The target is a DUF1885 domain-containing protein from the bacterium Pontibacillus yanchengensis, and the sequence shown may be only one domain of it. The binder is a nanobody, numbered sequentially along the chain, as is the target.

Target sequence: MSESAYITLVDQSKHQTITLKEIEEILEMYQLICQKTGAQLGWDYHSSSFPYNVEEIQLENTSFLLLRGNNEKYSYILMGVQTNLSNEDKNCVIQITLPNGYTQGDKNKAIEFSKYITTQVEGELILFNKRKMYFYKR
Starting binder sequence: QVQLQESGGGLVQAGGSLRLSCAASGSTFRIVEMGWYRQAPGKEREFVAAIYVNGSTNYADSVKGRFTISRDNAKNTVYLQMNSLKPEDTAVYYCAVLKFLPVAEDYWGQGTQVTVSS

Predicted complex (target, then binder):
């Protein structure tokens, strides 16, 4: 059974739209921060902090990111961007999906990535358990 | 809506082989994952194998080296080649697909029985 988290860009967010390239840049910043933290503590965080190769997939008229696990503890995470057509403001939404056959490692990392991305965009997060979190000043 | 039709189940002796097929029809736009689950009597449904839109695959540890998943994109059909079958592989095998964006939608087949006799 797949599971999804959603990050909504609201009026209070840093930006009102986002591209897949910008999401990739946010994930690169995550990696740099984890590397810097590891070096400062004298620990090796390199393989456990971001155990994925990022691939942009073109499918029909849509692009999305496939994060492919680079060892047997990690499988796949999907990330995409859409416009929410269910309200008048048509908010931009980042969808993070754990596909079928995801591992507990994938779920733990997807939660970390969801929170980190939402922090960077100052958005509204609905987690996989439907818990709501706000990362903007209200 | 996506309709899924499994086929290829049956009775086979231990050590034998079967090939399952699952054809997806209807609104098959943006299928990003196709795969197989199985459920033995009195047990929870468990993951078996999946294939992703980029051709990558994933297998449960219990079937690695014995089962191979593949697909024919033109037919929206996924296959599960099952070799070296064991009695513990006996289950109802379910096809599943995942559509991605604008929301994640999971679709399931009706299941096909696989019975492995000792």
């Amino acid at each position: 059974m797949s599971e999804s988290a959603y990050i909504t860009l609201v009026d209070q967010s840093k930006h009102q739209t986002i591209t897949l390239k910008e999401i990739e840049e946010i994930l690169e910043m995550y990696q740099l921060i984890c590397q810097k933290t590891g070096a400062q503590l004298g620990w090796d965080y390199h393989s456990s902090s971001f155990p994925y190769n990022v691939e942009e997939i073109q499918l029909e008229n849509t692009s999305f990111l496939l994060l492919r696990g680079n060892n047997e503890k990690y499988s796949y995470i999907l990330m995409g961007v859409q416009t929410n057509l269910s309200n008048e403001d048509k908010n931009c939404v980042i969808q993070i999906t754990l596909p079928n056959g995801y591992t507990q490692g994938d779920k733990n990392k997807a939660i970390e990535f969801s929170k980190y991305i939402t922090t960077q965009v100052e958005g509204e997060l609905i987690l996989f358990n439907k818990r709501k979190m706000y990362f903007y000043k209200r | 809506q996506v309709q899924l039709q499994e086929s290829g189940g049956g009775l086979v002796q231990a050590g034998g082989s079967l090939r399952l097929s699952c054809a997806a029809s209807g609104s098959t736009f943006r299928i990003v994952e196709m795969g197989w689950y199985r459920q033995a009597p009195g047990k929870e449904r468990e993951f078996v194998a999946a294939i992703y839109v980029n051709g990558s695959t994933n297998y449960a540890d219990s079937v690695k080296g014995r089962f191979t998943i593949s697909r024919d994109n033109a037919k929206n059909t996924v296959y599960l080649q099952m070799n070296s079958l064991k009695p513990e592989d006996t289950a109802v095998y379910y096809c599943a697909v995942l559509k991605f964006l604008p929301v994640a939608e999971d679709y399931w087949g009706q299941g096909t029985q696989v019975t492995v006799s000792s």

The site on the target is a patch of strands edged by loops. Its strands offer nonpolar side chains, among them Ile57, Leu59, Phe64, Leu66 and Leu78, alongside Tyr6, Tyr76 and the polar Gln95. Around them lie Met1, Ser2, Glu60, Ser75, Gln82, Pro99, Asn100 and Gly101. The structures are modelled, and each effect on binding is a computed judgement of the interface, not a laboratory result.

In the starting design, CDR1 met the target's Leu59, Glu60 and Asn100, CDR2 lay over Tyr76 and its neighbours, and CDR3 covered the strands and reached the target's first residues. This was the first current lead.

The first mutant carried V53I, in CDR2. It came out level with the current lead in the prediction, so the lead stayed. Val53 had only grazed the target's Ile57, Leu59 and Phe64; Ile53 packed firmly on Phe64. Binder Arg30 meanwhile lost its packing on the target's Thr62, which may have offset the gain from a slightly larger nonpolar side chain.

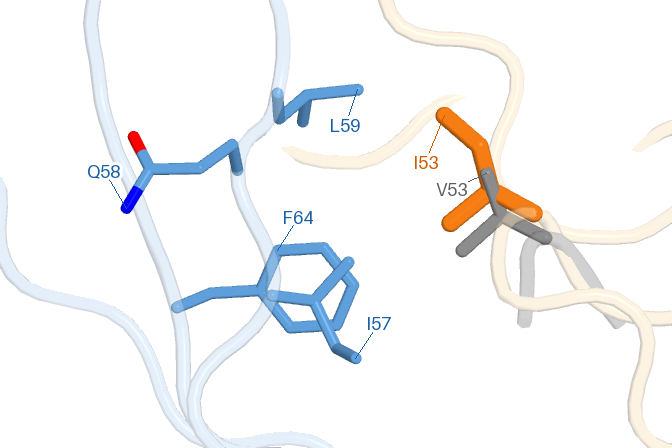
V53I, with the old side chain in gray, the new one in orange and the target's Ile57, Gln58, Leu59 and Phe64 in blue. Here and below, any dashes link polar atoms that lie close in one sampled model; only those that persist from model to model count as bonds in the text.

Next came P102L, in CDR3. By the model this mutant was about as likely to bind as the current lead, which was kept. The backbone of Pro102 had hydrogen-bonded to the target's Gln82; Leu102 lost that bond and made only light contact with Gln82 and Gln95. The contacts show losses without a clear gain, so they don't explain the even result.

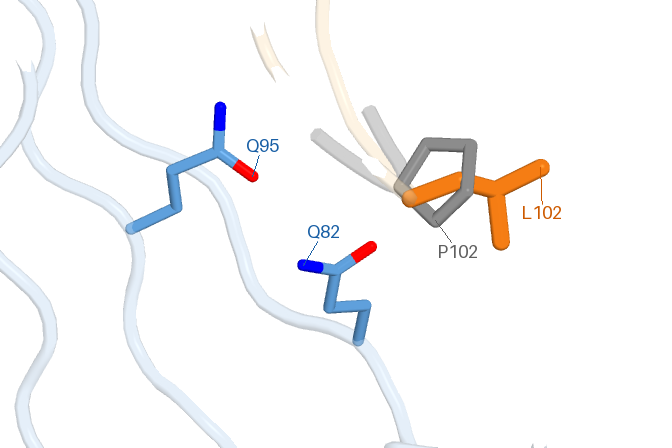
P102L beside the target's Gln82 and Gln95.

The next mutant paired L98Q with F100L, both in CDR3. It was predicted to weaken binding severely, and the current lead stood. Leu98 had packed on the target's Ser2 and Pro99, and Phe100 on a broad patch from Phe64 to Thr97. The model could not place the mutant reliably, so its new contacts can't be read. Polar Gln98 may have suited the nonpolar contact with Pro99 poorly, but the pair leaves the blame unassigned.

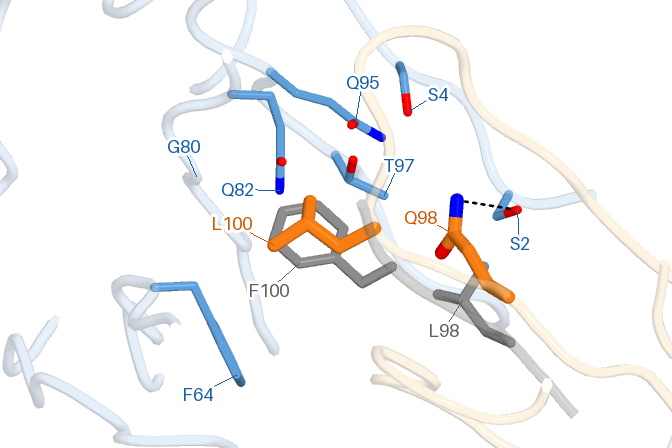
L98Q and F100L, with the target's Ser2, Ser4, Phe64, Gly80, Gln82, Gln95 and Thr97.

N58Y in CDR2 was then combined with L101G in CDR3. The predicted effect was negative, and the current lead was retained. Asn58's side chain had hydrogen-bonded to the target's Ser75 and to the backbone of Gly101; Tyr58 only packed on Ser75. Gly101 of the binder gave up leucine's packing on the target's Gly80 and Gln95, though its backbone bonded to Gln95. Both changes cost contacts, and the loss can't be divided between them.

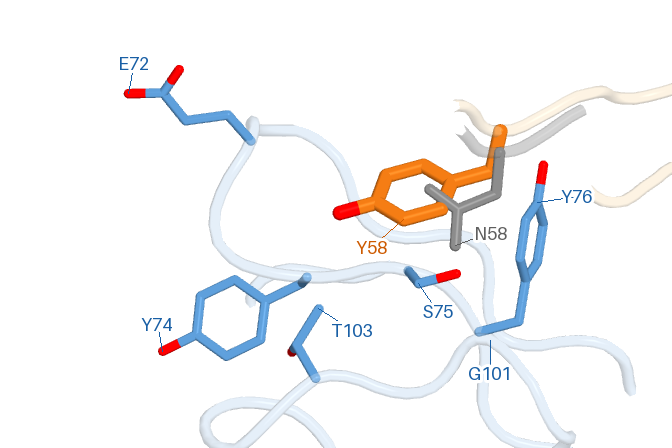
N58Y, with the target's Glu72, Tyr74, Ser75, Tyr76, Gly101 and Thr103.

The R30Y mutant changed CDR1. Its predicted effect was neutral, leaving the current lead in place. Arg30 had packed on the target's Leu59 and Thr62, with a backbone hydrogen bond to Glu60. Tyr30 packed on all three but lost that bond. The aromatic ring probably made up in surface contact for what was lost in hydrogen bonding.

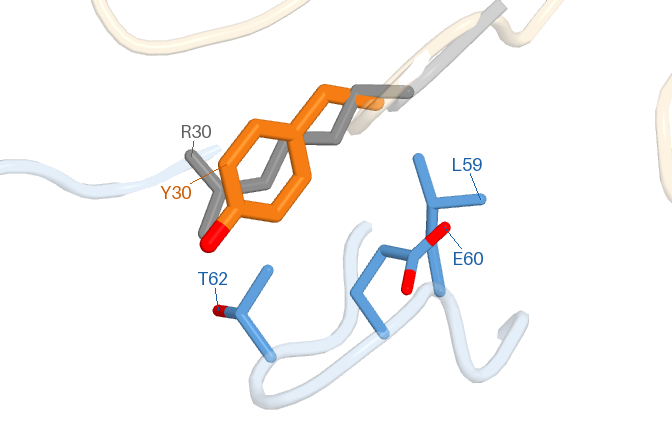
R30Y against the target's Leu59, Glu60 and Thr62.

I31T in CDR1 and N58Q in CDR2 were tested together. This mutant was much less likely to bind, by the model, and the current lead remained. Ile31 had only brushed the target's Leu59, and Thr31 held no steady contact. Gln58 kept the bond to the target's Ser75 but lost the one to Gly101's backbone. Binder Glu33 also lost its hydrogen bond to the target's Asn100 side chain. These losses fit the direction of the result, though they don't show which mutation caused it.

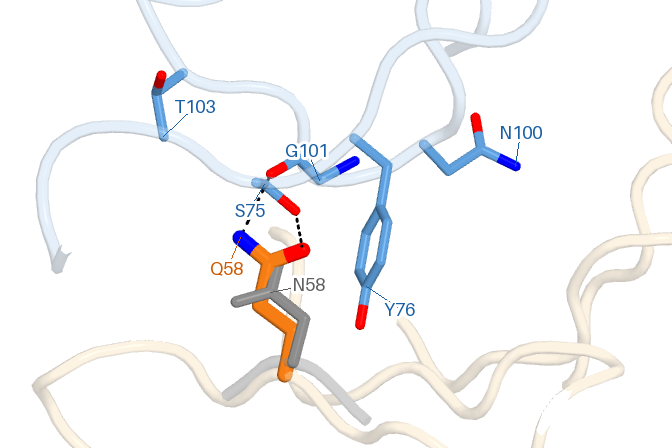
N58Q, with the target's Ser75, Tyr76, Asn100, Gly101 and Thr103.

At CDR2, the mutation was Y52R. The mutant matched the current lead in the prediction and did not replace it. Tyr52 had packed on the target's Tyr76 and Pro99 and hydrogen-bonded to the backbone of Asn100. Arg52 kept the Tyr76 packing and gained a bond to Ser75, but gave up Pro99 and Asn100. One set of contacts seems to have been traded for another.

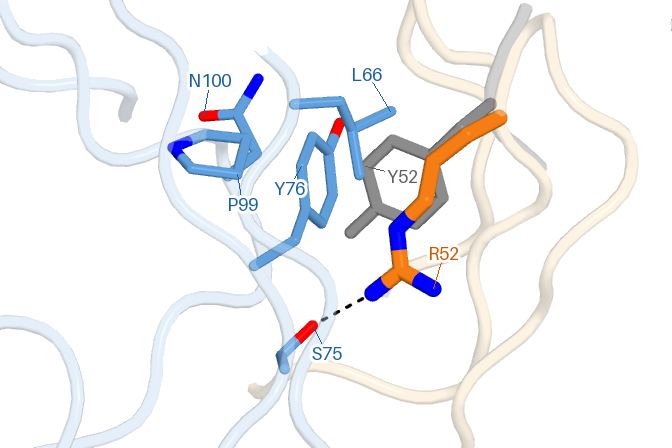
Y52R, with the target's Leu66, Ser75, Tyr76, Pro99 and Asn100.

F29L in CDR1 was joined by N54R in CDR2. Together they were predicted to leave binding about unchanged, so the current lead held. Leu29 packed on the target's Glu60 just as Phe29 had. Asn54's hydrogen bond to the target's Glu55 became a salt bridge from Arg54, and its packing moved from Leu66 to Ile57. Opposite charges suit each other here, but packing by binder Arg30 and Leu101 was lost elsewhere.

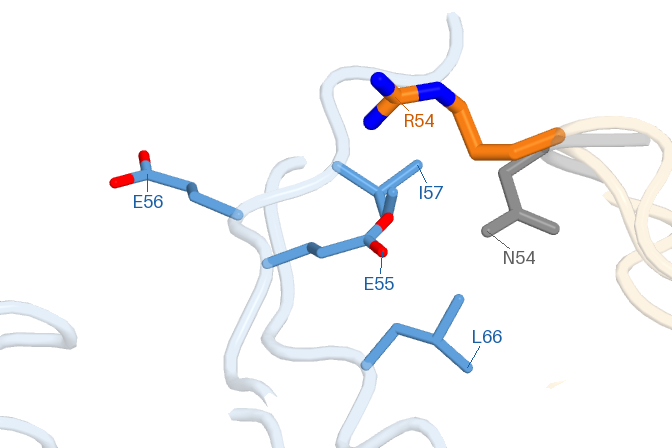
N54R, with the target's Glu55, Glu56, Ile57 and Leu66.

D106W fell near the end of CDR3. The mutant came out far behind the current lead in the prediction, and the lead was unchanged. Asp106 had packed on the target's Met1 and Ser2 and hydrogen-bonded to Ser2, through both its backbone and side chain, and to Asn100. No dependable placement emerged for the Trp106 mutant. A bulky, mostly nonpolar ring probably could not replace a small charged group in such a polar setting.

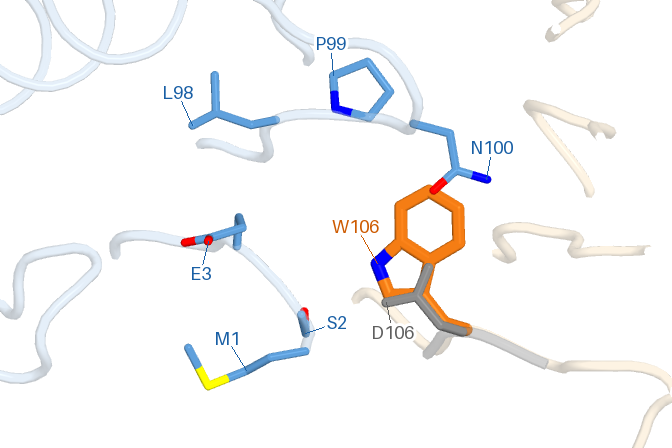
D106W, with the target's Met1, Ser2, Glu3, Leu98, Pro99 and Asn100.

F100L returned, this time with V103I, also in CDR3. The pair was predicted to strengthen binding, and this mutant became the current lead. Leu100 still packed on the target's Phe64, Leu78, Gln95 and Thr97, while giving up Met79 and Gly80. Val103 had only skimmed the target's Tyr6; Ile103 packed on it, and the backbone of binder Ala104 hydrogen-bonded to it. The larger nonpolar side chain at 103 may have helped, but neither mutation was isolated.

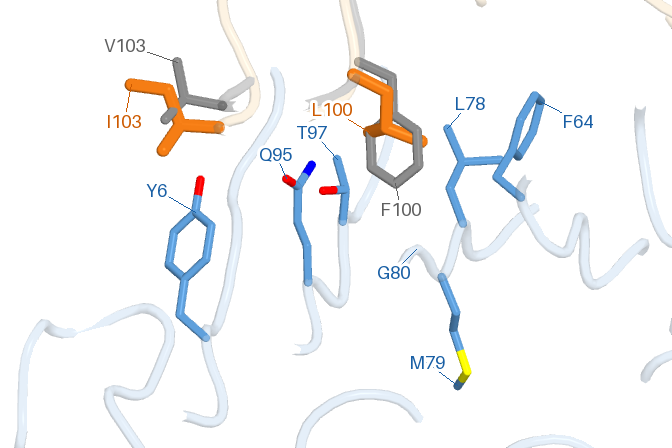
F100L and V103I, with the target's Tyr6, Phe64, Leu78, Met79, Gly80, Gln95 and Thr97.

On that background, E33S altered CDR1. The predicted effect was strongly negative, and the current lead stayed. Glu33 had packed on the target's Pro99 and Asn100 in the starting design, with hydrogen bonds to Asn100's side chain and backbone. The model gave no trustworthy position for the Ser33 mutant. Serine is polar but short, and probably could not fill the same role.

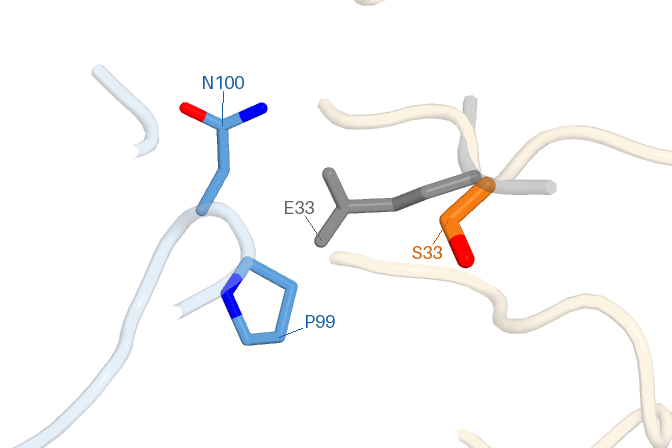
E33S, laid onto the earlier design's pose, with the target's Pro99 and Asn100.

Y52F came next, in CDR2. This mutant came out ahead in the prediction and took over as the current lead. Phe52 lost the hydrogen bond to the backbone of the target's Asn100, but packed on Leu66 and Leu78 as well as Tyr76 and Pro99. A fully nonpolar ring plausibly suits those leucines better than one bearing a hydroxyl.

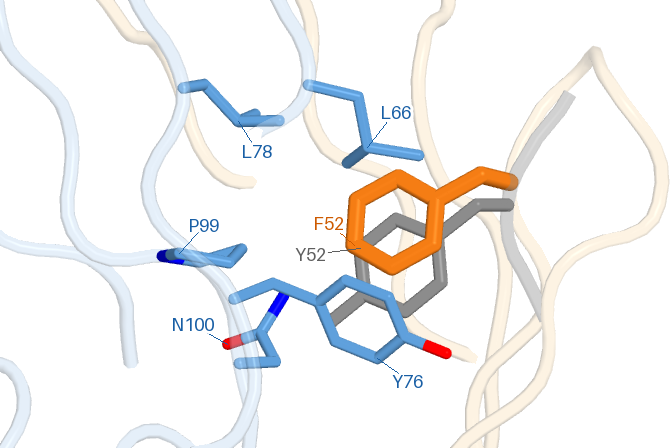
Y52F, with the target's Leu66, Tyr76, Leu78, Pro99 and Asn100.

R30K revisited CDR1. The mutant was less likely to bind, by the model, so the current lead was kept. Arg30 now packed on the target's Leu59 and hydrogen-bonded to Glu60, through its backbone, and to Gln82. Lys30 made only faint contact with these residues and Thr62. Keeping the positive charge was apparently not enough without arginine's broader polar group.

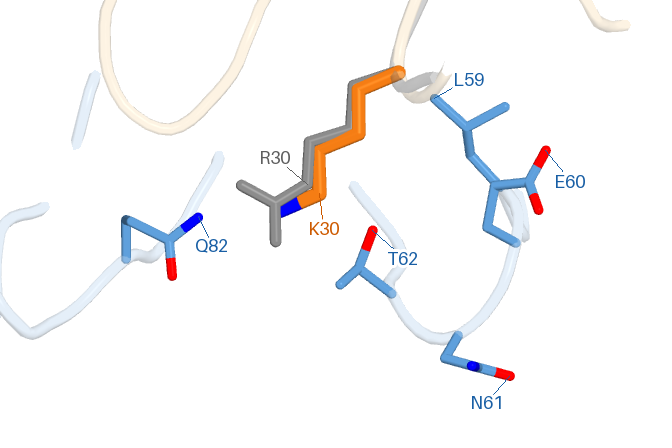
R30K, with the target's Leu59, Glu60, Asn61, Thr62 and Gln82.

E33Q in CDR1 was paired with I103N in CDR3. The predicted effect was positive, and the double mutant became the current lead. Gln33 kept the packing and both hydrogen bonds to the target's Asn100. Asn103 exchanged packing on the target's Tyr6 for a hydrogen bond to Gln82, and the backbone of binder Pro102 bonded to Gln82 too. Matching polar groups at Gln82 may have contributed; the unchanged contacts at 33 reveal nothing about that mutation's share.

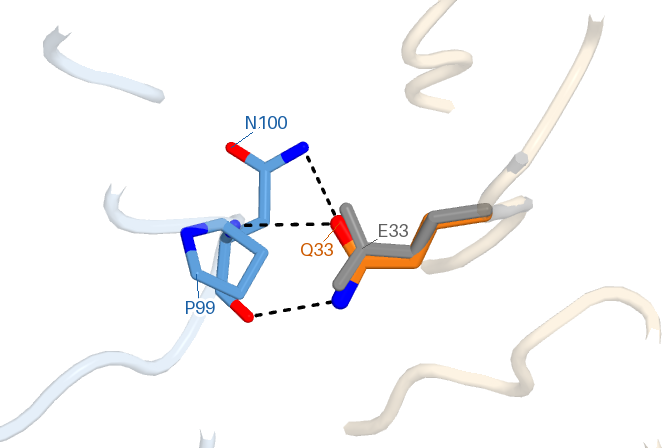
E33Q, with the target's Pro99 and Asn100.

A104S modified CDR3. In the prediction it made no real difference, and the current lead remained. Ala104 had touched several target residues lightly; Ser104 gained a hydrogen bond to the target's Ser4. Binder Asn103, however, lost its bond to Gln82, and Asp106 its packing on Met1, so the gain was probably cancelled.

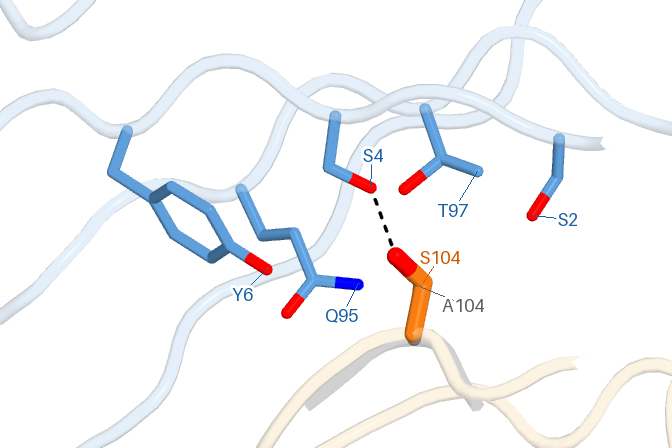
A104S, with the target's Ser2, Ser4, Tyr6, Gln95 and Thr97.

Q33R in CDR1 was combined with L101P in CDR3. The mutant was predicted to weaken binding greatly, and the current lead stood. Arg33 kept a bond to the backbone of the target's Asn100 but lost the one to its side chain. Pro101 lost leucine's packing on Gln82, and binder Tyr37 lost its bonds to Met1 and Asn100. The damage centred on Asn100, but the two mutations can't be separated.

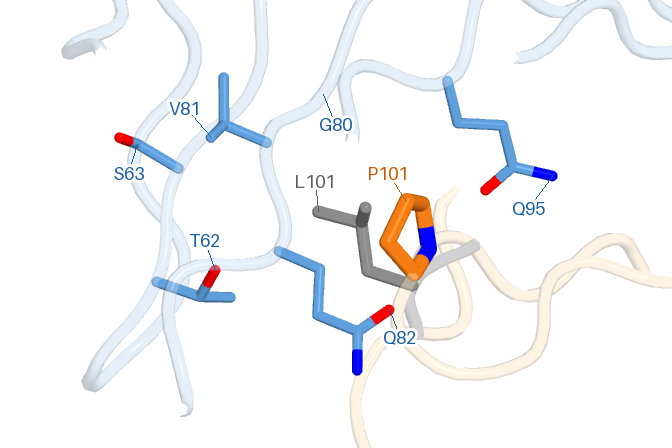
L101P, with the target's Thr62, Ser63, Gly80, Val81, Gln82 and Gln95.

The overall best was the E33Q, I103N mutant, which differs from the starting design by E33Q, Y52F, F100L and V103N and is predicted to bind far better than it.

Best binder sequence: QVQLQESGGGLVQAGGSLRLSCAASGSTFRIVQMGWYRQAPGKEREFVAAIFVNGSTNYADSVKGRFTISRDNAKNTVYLQMNSLKPEDTAVYYCAVLKLLPNAEDYWGQGTQVTVSS

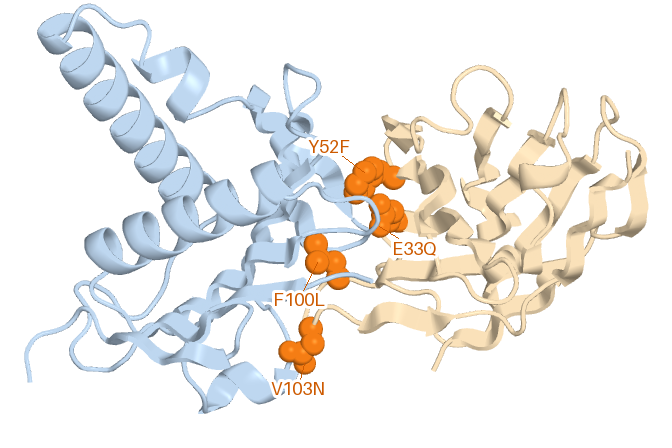
The whole complex, with the target in pale blue, the binder in pale orange and the side chains that differ from the start as orange spheres.

For this target, the predictions favor a polar side chain at 33 long enough to hydrogen-bond with the target's Asn100. Glutamate and glutamine both did so; serine failed badly, and arginine did too, though only alongside L101P. They also favor keeping Asp106 beside the target's Met1, Ser2 and Asn100, and avoiding tryptophan there. At 52, a nonpolar aromatic ring suited the target's Leu66, Tyr76 and Leu78 best; arginine was merely tolerated. Position 30 called for broad contact near Leu59 and Glu60, which arginine or tyrosine gave and lysine did not.

Other lessons are less certain because mutations came together. Leucine at 100 sat in the best design, so L98Q is the likelier culprit in the early failure, and a nonpolar residue at 98 looks prudent. Asn58 and Leu101 are best left alone, since every mutant that changed either did worse. At 103, isoleucine facing Tyr6 and asparagine facing Gln82 each appeared in a favorable pair. Positions 53, 102 and 104 tolerated the single changes tried, offering room to vary but little predicted gain.